Target, a nucleotide pyrophosphohydrolase from an unclassified Streptomyces: MKEVSLQALSFRAIEIRNLYNERNQREIGKPWATEDLMLGFVVDVGDLARTVMAQEGLREMKNADATLRHELADCLWSLLVIADEYRIPLHEIFPEQMDRLEKKILET

Starting antibody Fv: VH: EVQLVESGGGLVQPGGSLRLSCAASGFTDYKVEYHWVRQAPGKGLEWVAYISVSVEHTSYADSVKGRFTISADTSKNTAYLQMNSLRAEDTAVYYCARTYGFGPSGGFGFILYWGQGTLVTVSS VL: DIQMTQSPSSLSASVGDRVTITCRASQSILRLLAWYQQKPGKAPKLLIYSASNLLSGVPSRFSGSRSGTDFTLTISSLQPEDFATYYCQQYSLFTPWTFGQGTKVEIK

Here is the predicted structure of the unmutated complex.
Amino acid sequence: MKEVSLQALSFRAIEIRNLYNERNQREIGKPWATEDLMLGFVVDVGDLARTVMAQEGLREMKNADATLRHELADCLWSLLVIADEYRIPLHEIFPEQMDRLEKKILET
Amino acid sequence: EVQLVESGGGLVQPGGSLRLSCAASGFTDYKVEYHWVRQAPGKGLEWVAYISVSVEHTSYADSVKGRFTISADTSKNTAYLQMNSLRAEDTAVYYCARTYGFGPSGGFGFILYWGQGTLVTVSS
Amino acid sequence: DIQMTQSPSSLSASVGDRVTITCRASQSILRLLAWYQQKPGKAPKLLIYSASNLLSGVPSRFSGSRSGTDFTLTISSLQPEDFATYYCQQYSLFTPWTFGQGTKVEIK
């Protein structure tokens, strides 16, 4: 099993973003704007919700296991790419936020 | 090269049924979604129905809800529109359509791809 | 449901004229608006997506703009091949998707 840092995953997500930019340039003449990526993410979250409901037996879906893996990966890709659009280093911010939440929880 | 080909149109009496097919080729995105858009003679475009195949989600215009059913067969790369209880106002050219998506899934976007259309005529 | 009010319903113009077609959305659709051209007996053809993005291969005389819920398609210098019917369409995150009523551009 290979250990991969969040920073390495972010780099990989950006590489894929760049390949999509090349495709988008050929197909529609323009890369995705940041707000397009955000709207695509909202759709993926909705699809993830439908898939989770299927895994929990609340609706029917063929291939729910495979779809769940796909939707989780797509949601993560979107978050990593959107963070990069705003130059937010998630590998630094996430631990800081977790520490802040832990402190807040323990105060109560 | 991407292609959508509709078939199954024809003449049918009011209250009758008809099934349209849309054969897709050349699409590579994981998420597969289909739209049906219709155009009555001399009239404008009307969105009819949508299916997102991977999550099995469907949506319909109010004008057809309860009468029309959209479905798909992934093994054949084909979408279907089952039209029941047909009315004269359902007379139209029916287009199959697909979007160019935003994001890796390809499931959200604007309609870029259209078929040639198939004519449905509902008359006595 | 989101209504698209398109105007005018028809217009007559000469080659070389500047033509402006408008659509108003009944509520906010962000930039999620497309413009289509349709010639008799043919399927619609996309010109502009996301309100102002010109599809690759569409002549630069076509442009789109947005001000709030008001959207405009402009043809800066009408050509013989531009005589057609034009439709706006909203593709917001929620269905039903709706089209404007159409604008027929005819030769004067």

The site was mostly helical. On the target it took in a stretch from Arg23 to Trp32, a hydrophobic patch at Leu39, Val42 and Val43, an acidic cluster of Asp44, Asp47 and Glu71, and Arg50 with the loop from Arg59 to Lys62. Binder residues are labelled heavy or light, all others are the target's, and numbering is sequential along each chain. Binding was never measured; all structures and effects here came from a prediction model.

## Mutant 1

In heavy His57→Tyr/Phe102→Met, the histidine had lain against Arg50 and hydrogen-bonded to it, and the phenylalanine had rested on Trp32 and Asp36. Introduced into the binder, the pair compromised predicted affinity relative to the starting design, the first incumbent. Heavy Met102 kept both contacts and added Ile28 and a backbone hydrogen bond to Asn24. Heavy Tyr57 lost the bond to Arg50, a plausible but unisolated cause.

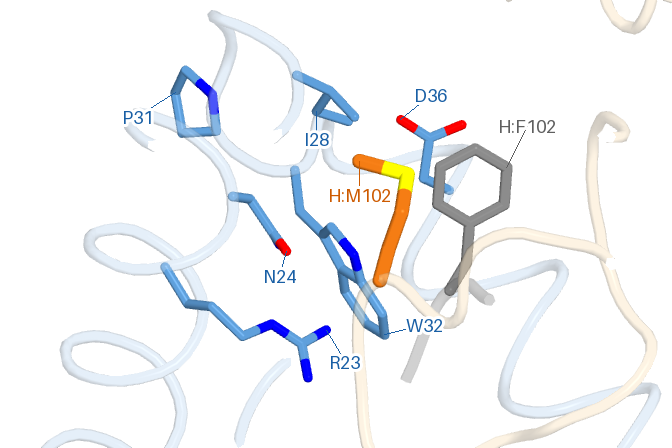
Heavy Phe102→Met near target Asn24, Ile28, Trp32 and Asp36, with the old side chain gray, the new one orange and the target blue. Here and below, any dashes link polar atoms that lie close in one sampled model; the description keeps to bonds found in a majority of the models.

## Mutant 2

Heavy Phe110→Leu replaced a ring that sat against Ile28. Due to this substitution, the modelled interaction was undermined. The leucine found no lasting partner, and heavy Tyr100 let go of Arg23 and Glu27 while bonding to Trp32. The ring probably both reached Ile28 and helped organize CDR-H3.

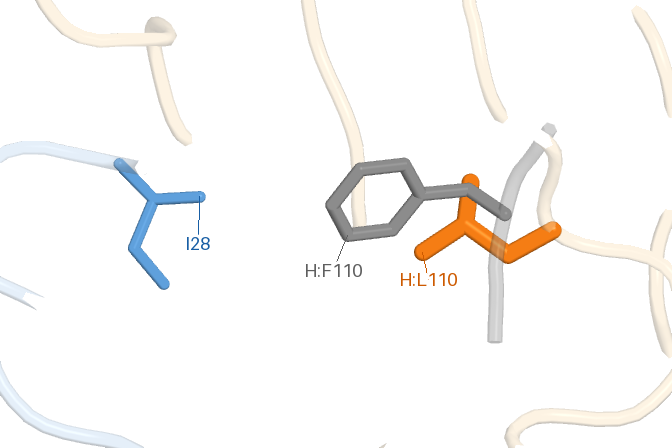
Heavy Phe110→Leu beside target Ile28.

## Mutant 3

Heavy Gly101→Phe/Phe110→His altered a glycine whose backbone bonded to Trp32, along with the ring on Ile28. The computed outcome was a less stable complex. The backbone of heavy Phe101 bonded to Arg23 instead, and heavy His110, like leucine before it, failed to hold Ile28. That aliphatic side chain seemed to favor a large, nonpolar partner, though either substitution could have contributed.

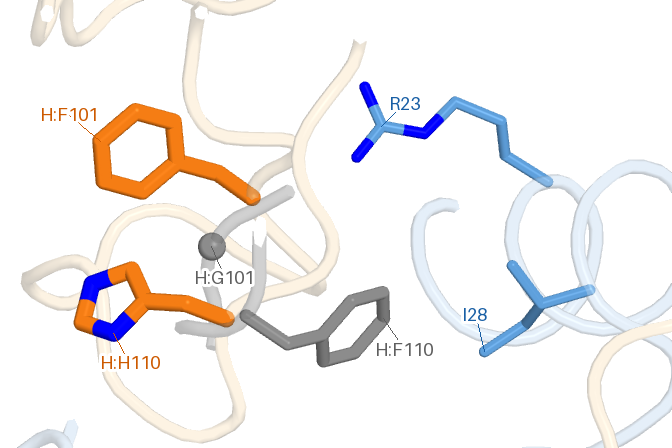
Heavy Gly101→Phe/Phe110→His with target Arg23 and Ile28.

## Mutant 4

In heavy Tyr30→Phe/Glu56→Lys/Gly101→Arg, the tyrosine had touched His70 and the glycine had bonded to Trp32. The glutamate had lain on Met61 and made hydrogen bonds with Arg59 and the Lys62 backbone. Predicted affinity was seemingly lower than the incumbent's. Heavy Phe30 lost His70, heavy Lys56 kept only its backbone bond to Arg59, and heavy Arg101 switched to Arg23. Lysine may have been a poor match for a loop already carrying two positive charges.

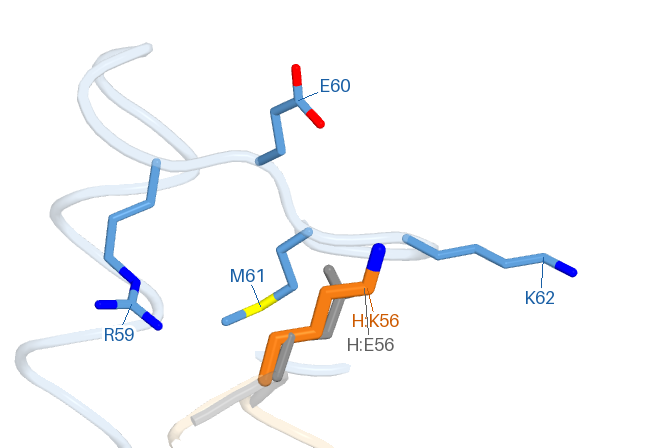
Heavy Glu56→Lys against target Arg59, Glu60, Met61 and Lys62.

## Mutant 5

In heavy Lys31→Arg/Val55→Asn, the lysine had formed salt bridges with Asp44, Asp47 and Glu71. The valine had nestled among Asp47, Arg50 and Met61, its backbone bonded to Arg59. One would expect this mutant to bind much more weakly than the incumbent. It could not be placed reliably on the target, so no new contacts could be read. Disturbing two well-connected residues at once may have been too much.

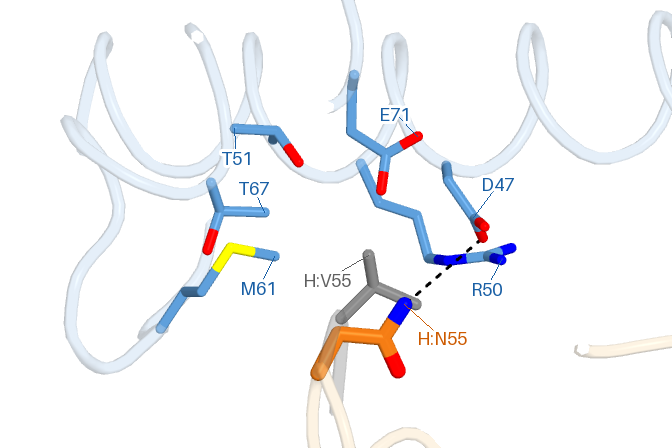
Heavy Val55→Asn with target Asp47, Arg50 and Met61.

## Mutant 6

Heavy Asp29→Glu/Gly101→Tyr/Phe110→Leu changed the salt-bridge partner of Arg23 and the residues contacting Trp32 and Ile28. Introduced together, they severely compromised predicted affinity, and the binding mode became uncertain. The leucine alone had cost less, so the longer acid or the bulk at heavy 101 presumably added to the damage.

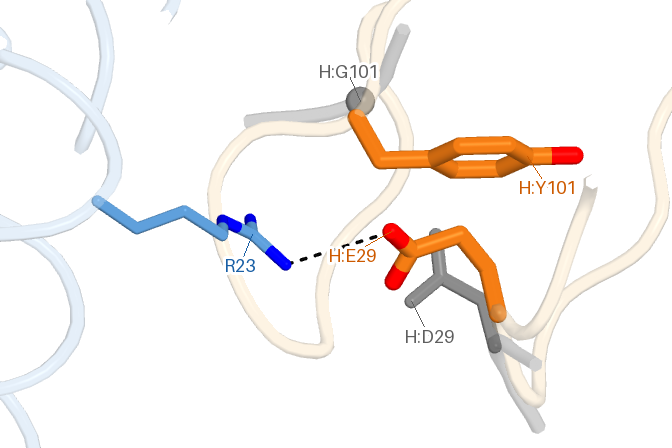
Heavy Asp29→Glu/Gly101→Tyr near target Arg23.

## Mutant 7

In heavy Lys31→Arg/Gly103→Phe/Ser105→His, the lysine had bridged the acidic cluster, the glycine had grazed Trp32 and Trp77, and the serine had bonded to Asp44. Due to these substitutions, the computed interaction was undermined. Heavy Phe103 settled against Tyr20, Trp32 and Trp77, but heavy Arg31 traded Asp44 for Asp74, and heavy His105 moved to Val43 and Asp47. Losing both links to Asp44 may have outweighed the added packing. Since arginine allowed a defined complex here, suspicion for mutant 5 shifted toward heavy Val55→Asn.

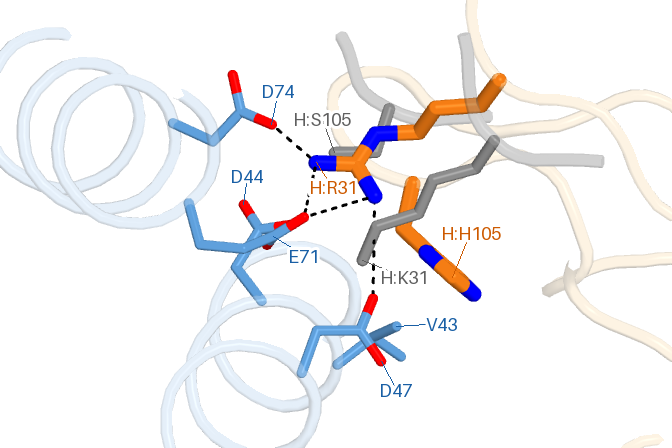
Heavy Lys31→Arg/Ser105→His among target Val43, Asp44, Asp47, Glu71 and Asp74.

## Mutant 8

Heavy Tyr30→Ala/Val55→Asn/Tyr113→Asp replaced the ring on His70, the valine beside Arg50 and Met61, and a tyrosine that brushed Glu27. The predicted outcome was a greatly destabilized complex with no dependable geometry. Asparagine at heavy 55 was again implicated, although removing two rings and putting an acid near Glu27 could also have hurt.

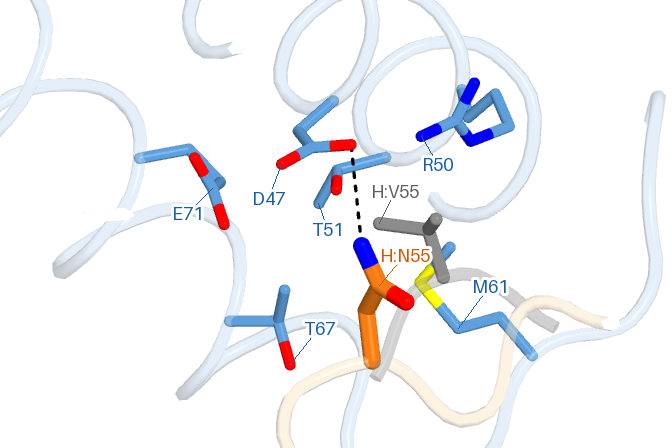
Heavy Val55→Asn amid target Asp47, Arg50, Thr51 and Met61.

## Mutant 9

Heavy Val55→His/light Leu30→Tyr changed the same valine and a leucine at the fringe of Leu39. Modelled affinity appeared far lower than the incumbent's, and the docking was again unresolved. Both replacements tried at heavy 55 were more polar than valine, suggesting a need for a compact hydrophobic side chain, though neither was tested alone.

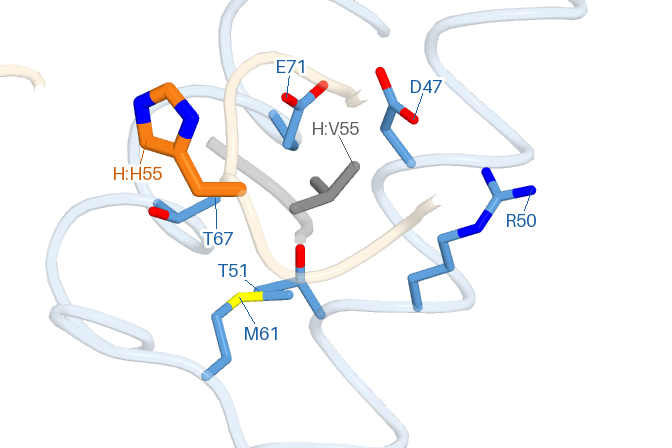
Heavy Val55→His laid onto the earlier design's pose, near target Asp47, Arg50 and Met61.

## Mutant 10

In heavy Tyr30→Arg/light Leu93→Phe, the old residues had leaned on His70 and Leu39, respectively. One would expect this mutant to bind more weakly than the incumbent. Yet heavy Arg30 kept His70 and gained salt bridges to Glu71 and Asp74, while light Phe93 spread across Leu39, Val42 and Val43. The contacts did not explain the loss.

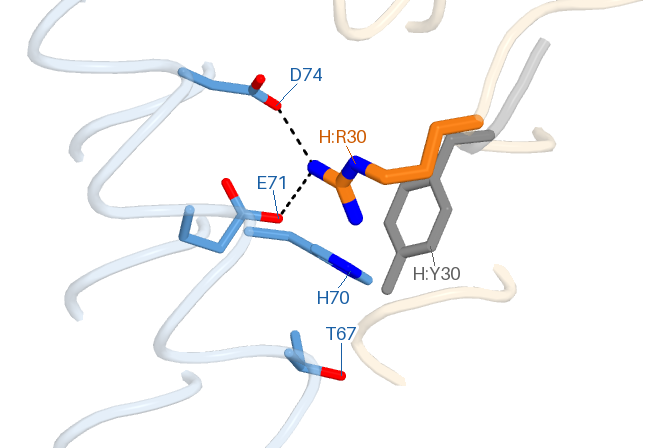
Heavy Tyr30→Arg with target His70, Glu71 and Asp74.

## Mutant 11

In heavy Ser54→Thr/Pro104→Gly/light Ser56→Thr, the heavy serine had skimmed Met61 and Thr67, the proline had pressed against Tyr20, Asp74 and Trp77, and the light serine had touched Ile28. Introduced into the binder, the three improved predicted affinity and were carried forward as the new incumbent. Heavy Thr54 stayed peripheral and heavy Gly104 gave up the proline's contacts. Light Thr56 bonded to the Gly29 backbone, and light Phe94 reached Val42. The new bond or a more pliable CDR-H3 might have helped. Heavy Gly101 lost its bond to Trp32, which was evidently dispensable.

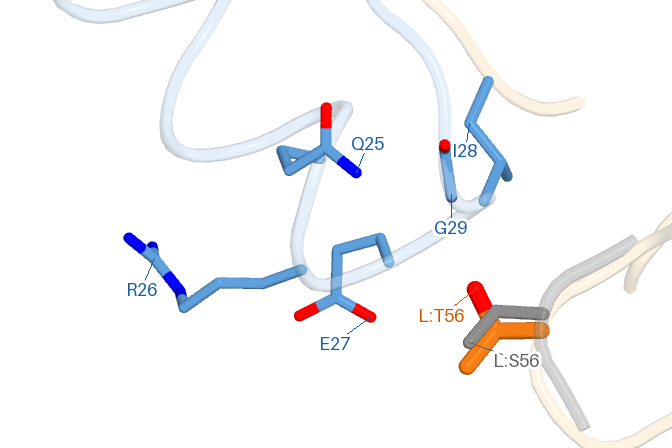
Light Ser56→Thr beside target Ile28 and Gly29.

## Mutant 12

Heavy Phe102→Met came alone this time, replacing a ring that now rested only on Trp32. Due to this substitution, the modelled interaction was reinforced, and the mutant became the incumbent. The methionine covered both Trp32 and Asp36, and heavy Ser105 closed in on Gly40. A flexible hydrophobic chain probably fitted better than a rigid ring. This cast further suspicion on heavy His57→Tyr in mutant 1, although the background had since changed.

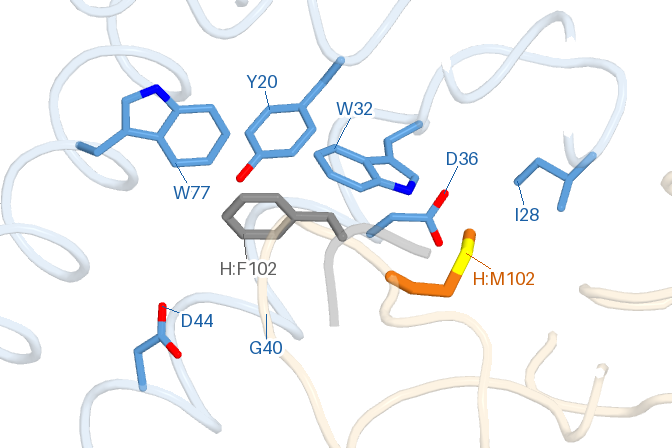
Heavy Phe102→Met with target Ile28, Trp32, Asp36 and Gly40.

## Mutant 13

Heavy Met102→Arg put a charge where the methionine had lain on Trp32 and Asp36. The computed outcome was a less stable complex than the incumbent's. The arginine abandoned both for a salt bridge with Asp44. That acid had already been served by heavy Lys31 and Ser105, and the bridge apparently did not repay the lost packing.

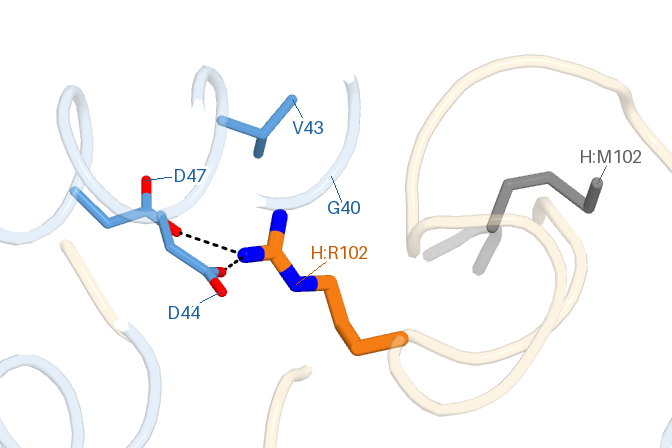
Heavy Met102→Arg, with the old binder laid onto the new pose, near target Val43, Asp44 and Asp47.

## Mutant 14

In light Asn53→Asp/Trp97→Pro, the asparagine had by now only glancing contact with Lys30, and the tryptophan had no persistent partner on the target. Predicted affinity was seemingly higher than the incumbent's, and both substitutions were kept. Light Asp53 lay against Lys30 and formed a salt bridge, while light Pro97 stayed clear of the target. Charge pairing was the likelier reason, but an effect of proline on CDR-L3 could not be excluded.

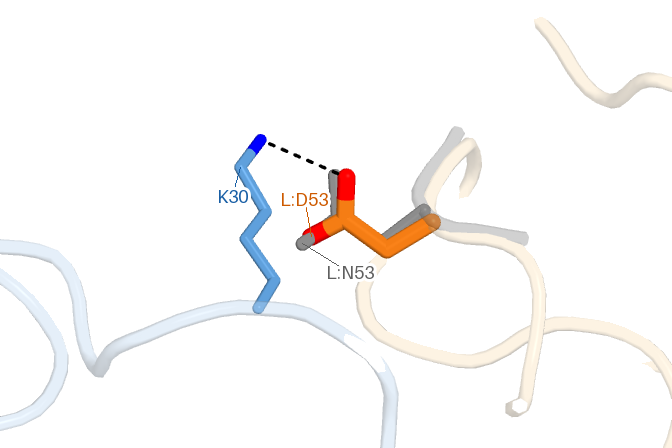
Light Asn53→Asp beside target Lys30.

## Mutant 15

In heavy Tyr100→His/Gly104→Val, the tyrosine had bonded to Arg23 and Asn24 while lying on Glu27 and Ile28, and the glycine had only skirted Trp32, Asp44 and Trp77. One would expect this mutant to bind more weakly than the incumbent. Heavy His100 kept Ile28 and bonded to Trp32 but lost the other three partners, perhaps for lack of reach. Heavy Val104 recovered the former proline's contacts, while heavy Met102, Ser105 and Phe108 each shed one, suggesting a displaced loop.

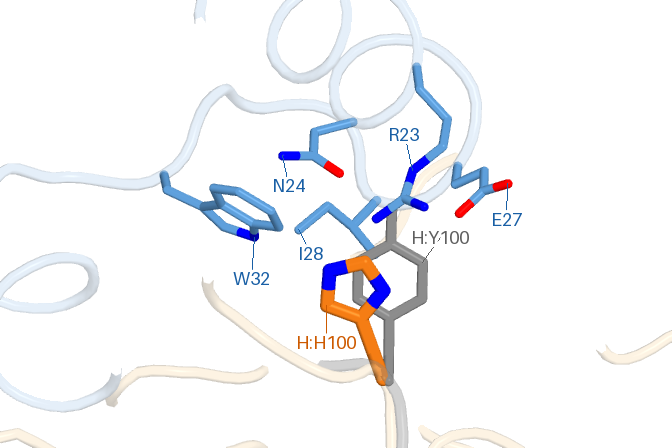
Heavy Tyr100→His with target Arg23, Asn24, Glu27, Ile28 and Trp32.

## The final design and what the target favored

Mutant 14 was the best overall, with a confidently modelled interface and far better predicted binding than the start. It carried heavy Ser54→Thr/Phe102→Met/Pro104→Gly and light Asn53→Asp/Ser56→Thr/Trp97→Pro.

Final sequence: VH: EVQLVESGGGLVQPGGSLRLSCAASGFTDYKVEYHWVRQAPGKGLEWVAYISVTVEHTSYADSVKGRFTISADTSKNTAYLQMNSLRAEDTAVYYCARTYGMGGSGGFGFILYWGQGTLVTVSS VL: DIQMTQSPSSLSASVGDRVTITCRASQSILRLLAWYQQKPGKAPKLLIYSASDLLTGVPSRFSGSRSGTDFTLTISSLQPEDFATYYCQQYSLFTPPTFGQGTKVEIK

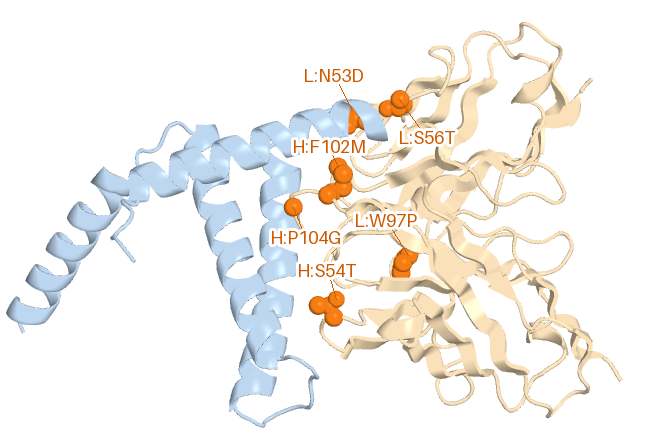
The final complex, with the target pale blue, the binder pale orange and the substituted side chains as orange spheres.

The predictions favored lysine at heavy 31 and serine at heavy 105 facing the acidic cluster, with tyrosine at heavy 30 on His70. Around Arg50 and Met61, they favored a compact valine at heavy 55, followed by glutamate and histidine as hydrogen-bonding partners. The Ile28 region suited aromatic heavy Tyr100 and Phe110, flexible hydrophobic heavy Met102 and a small hydroxyl-bearing light Thr56, with an acid at light 53 for Lys30. Heavy Phe108 and light Leu32, Leu93 and Phe94 covered the hydrophobic patch.

The clearest things to avoid, each tested singly, were leucine at heavy 110 and arginine at heavy 102. Combined substitutions also argued against polar residues at heavy 55, bulk at heavy 101 and giving up the links to Asp44. Extra contacts alone were a poor guide: the predictions favored gains that left these anchors in place.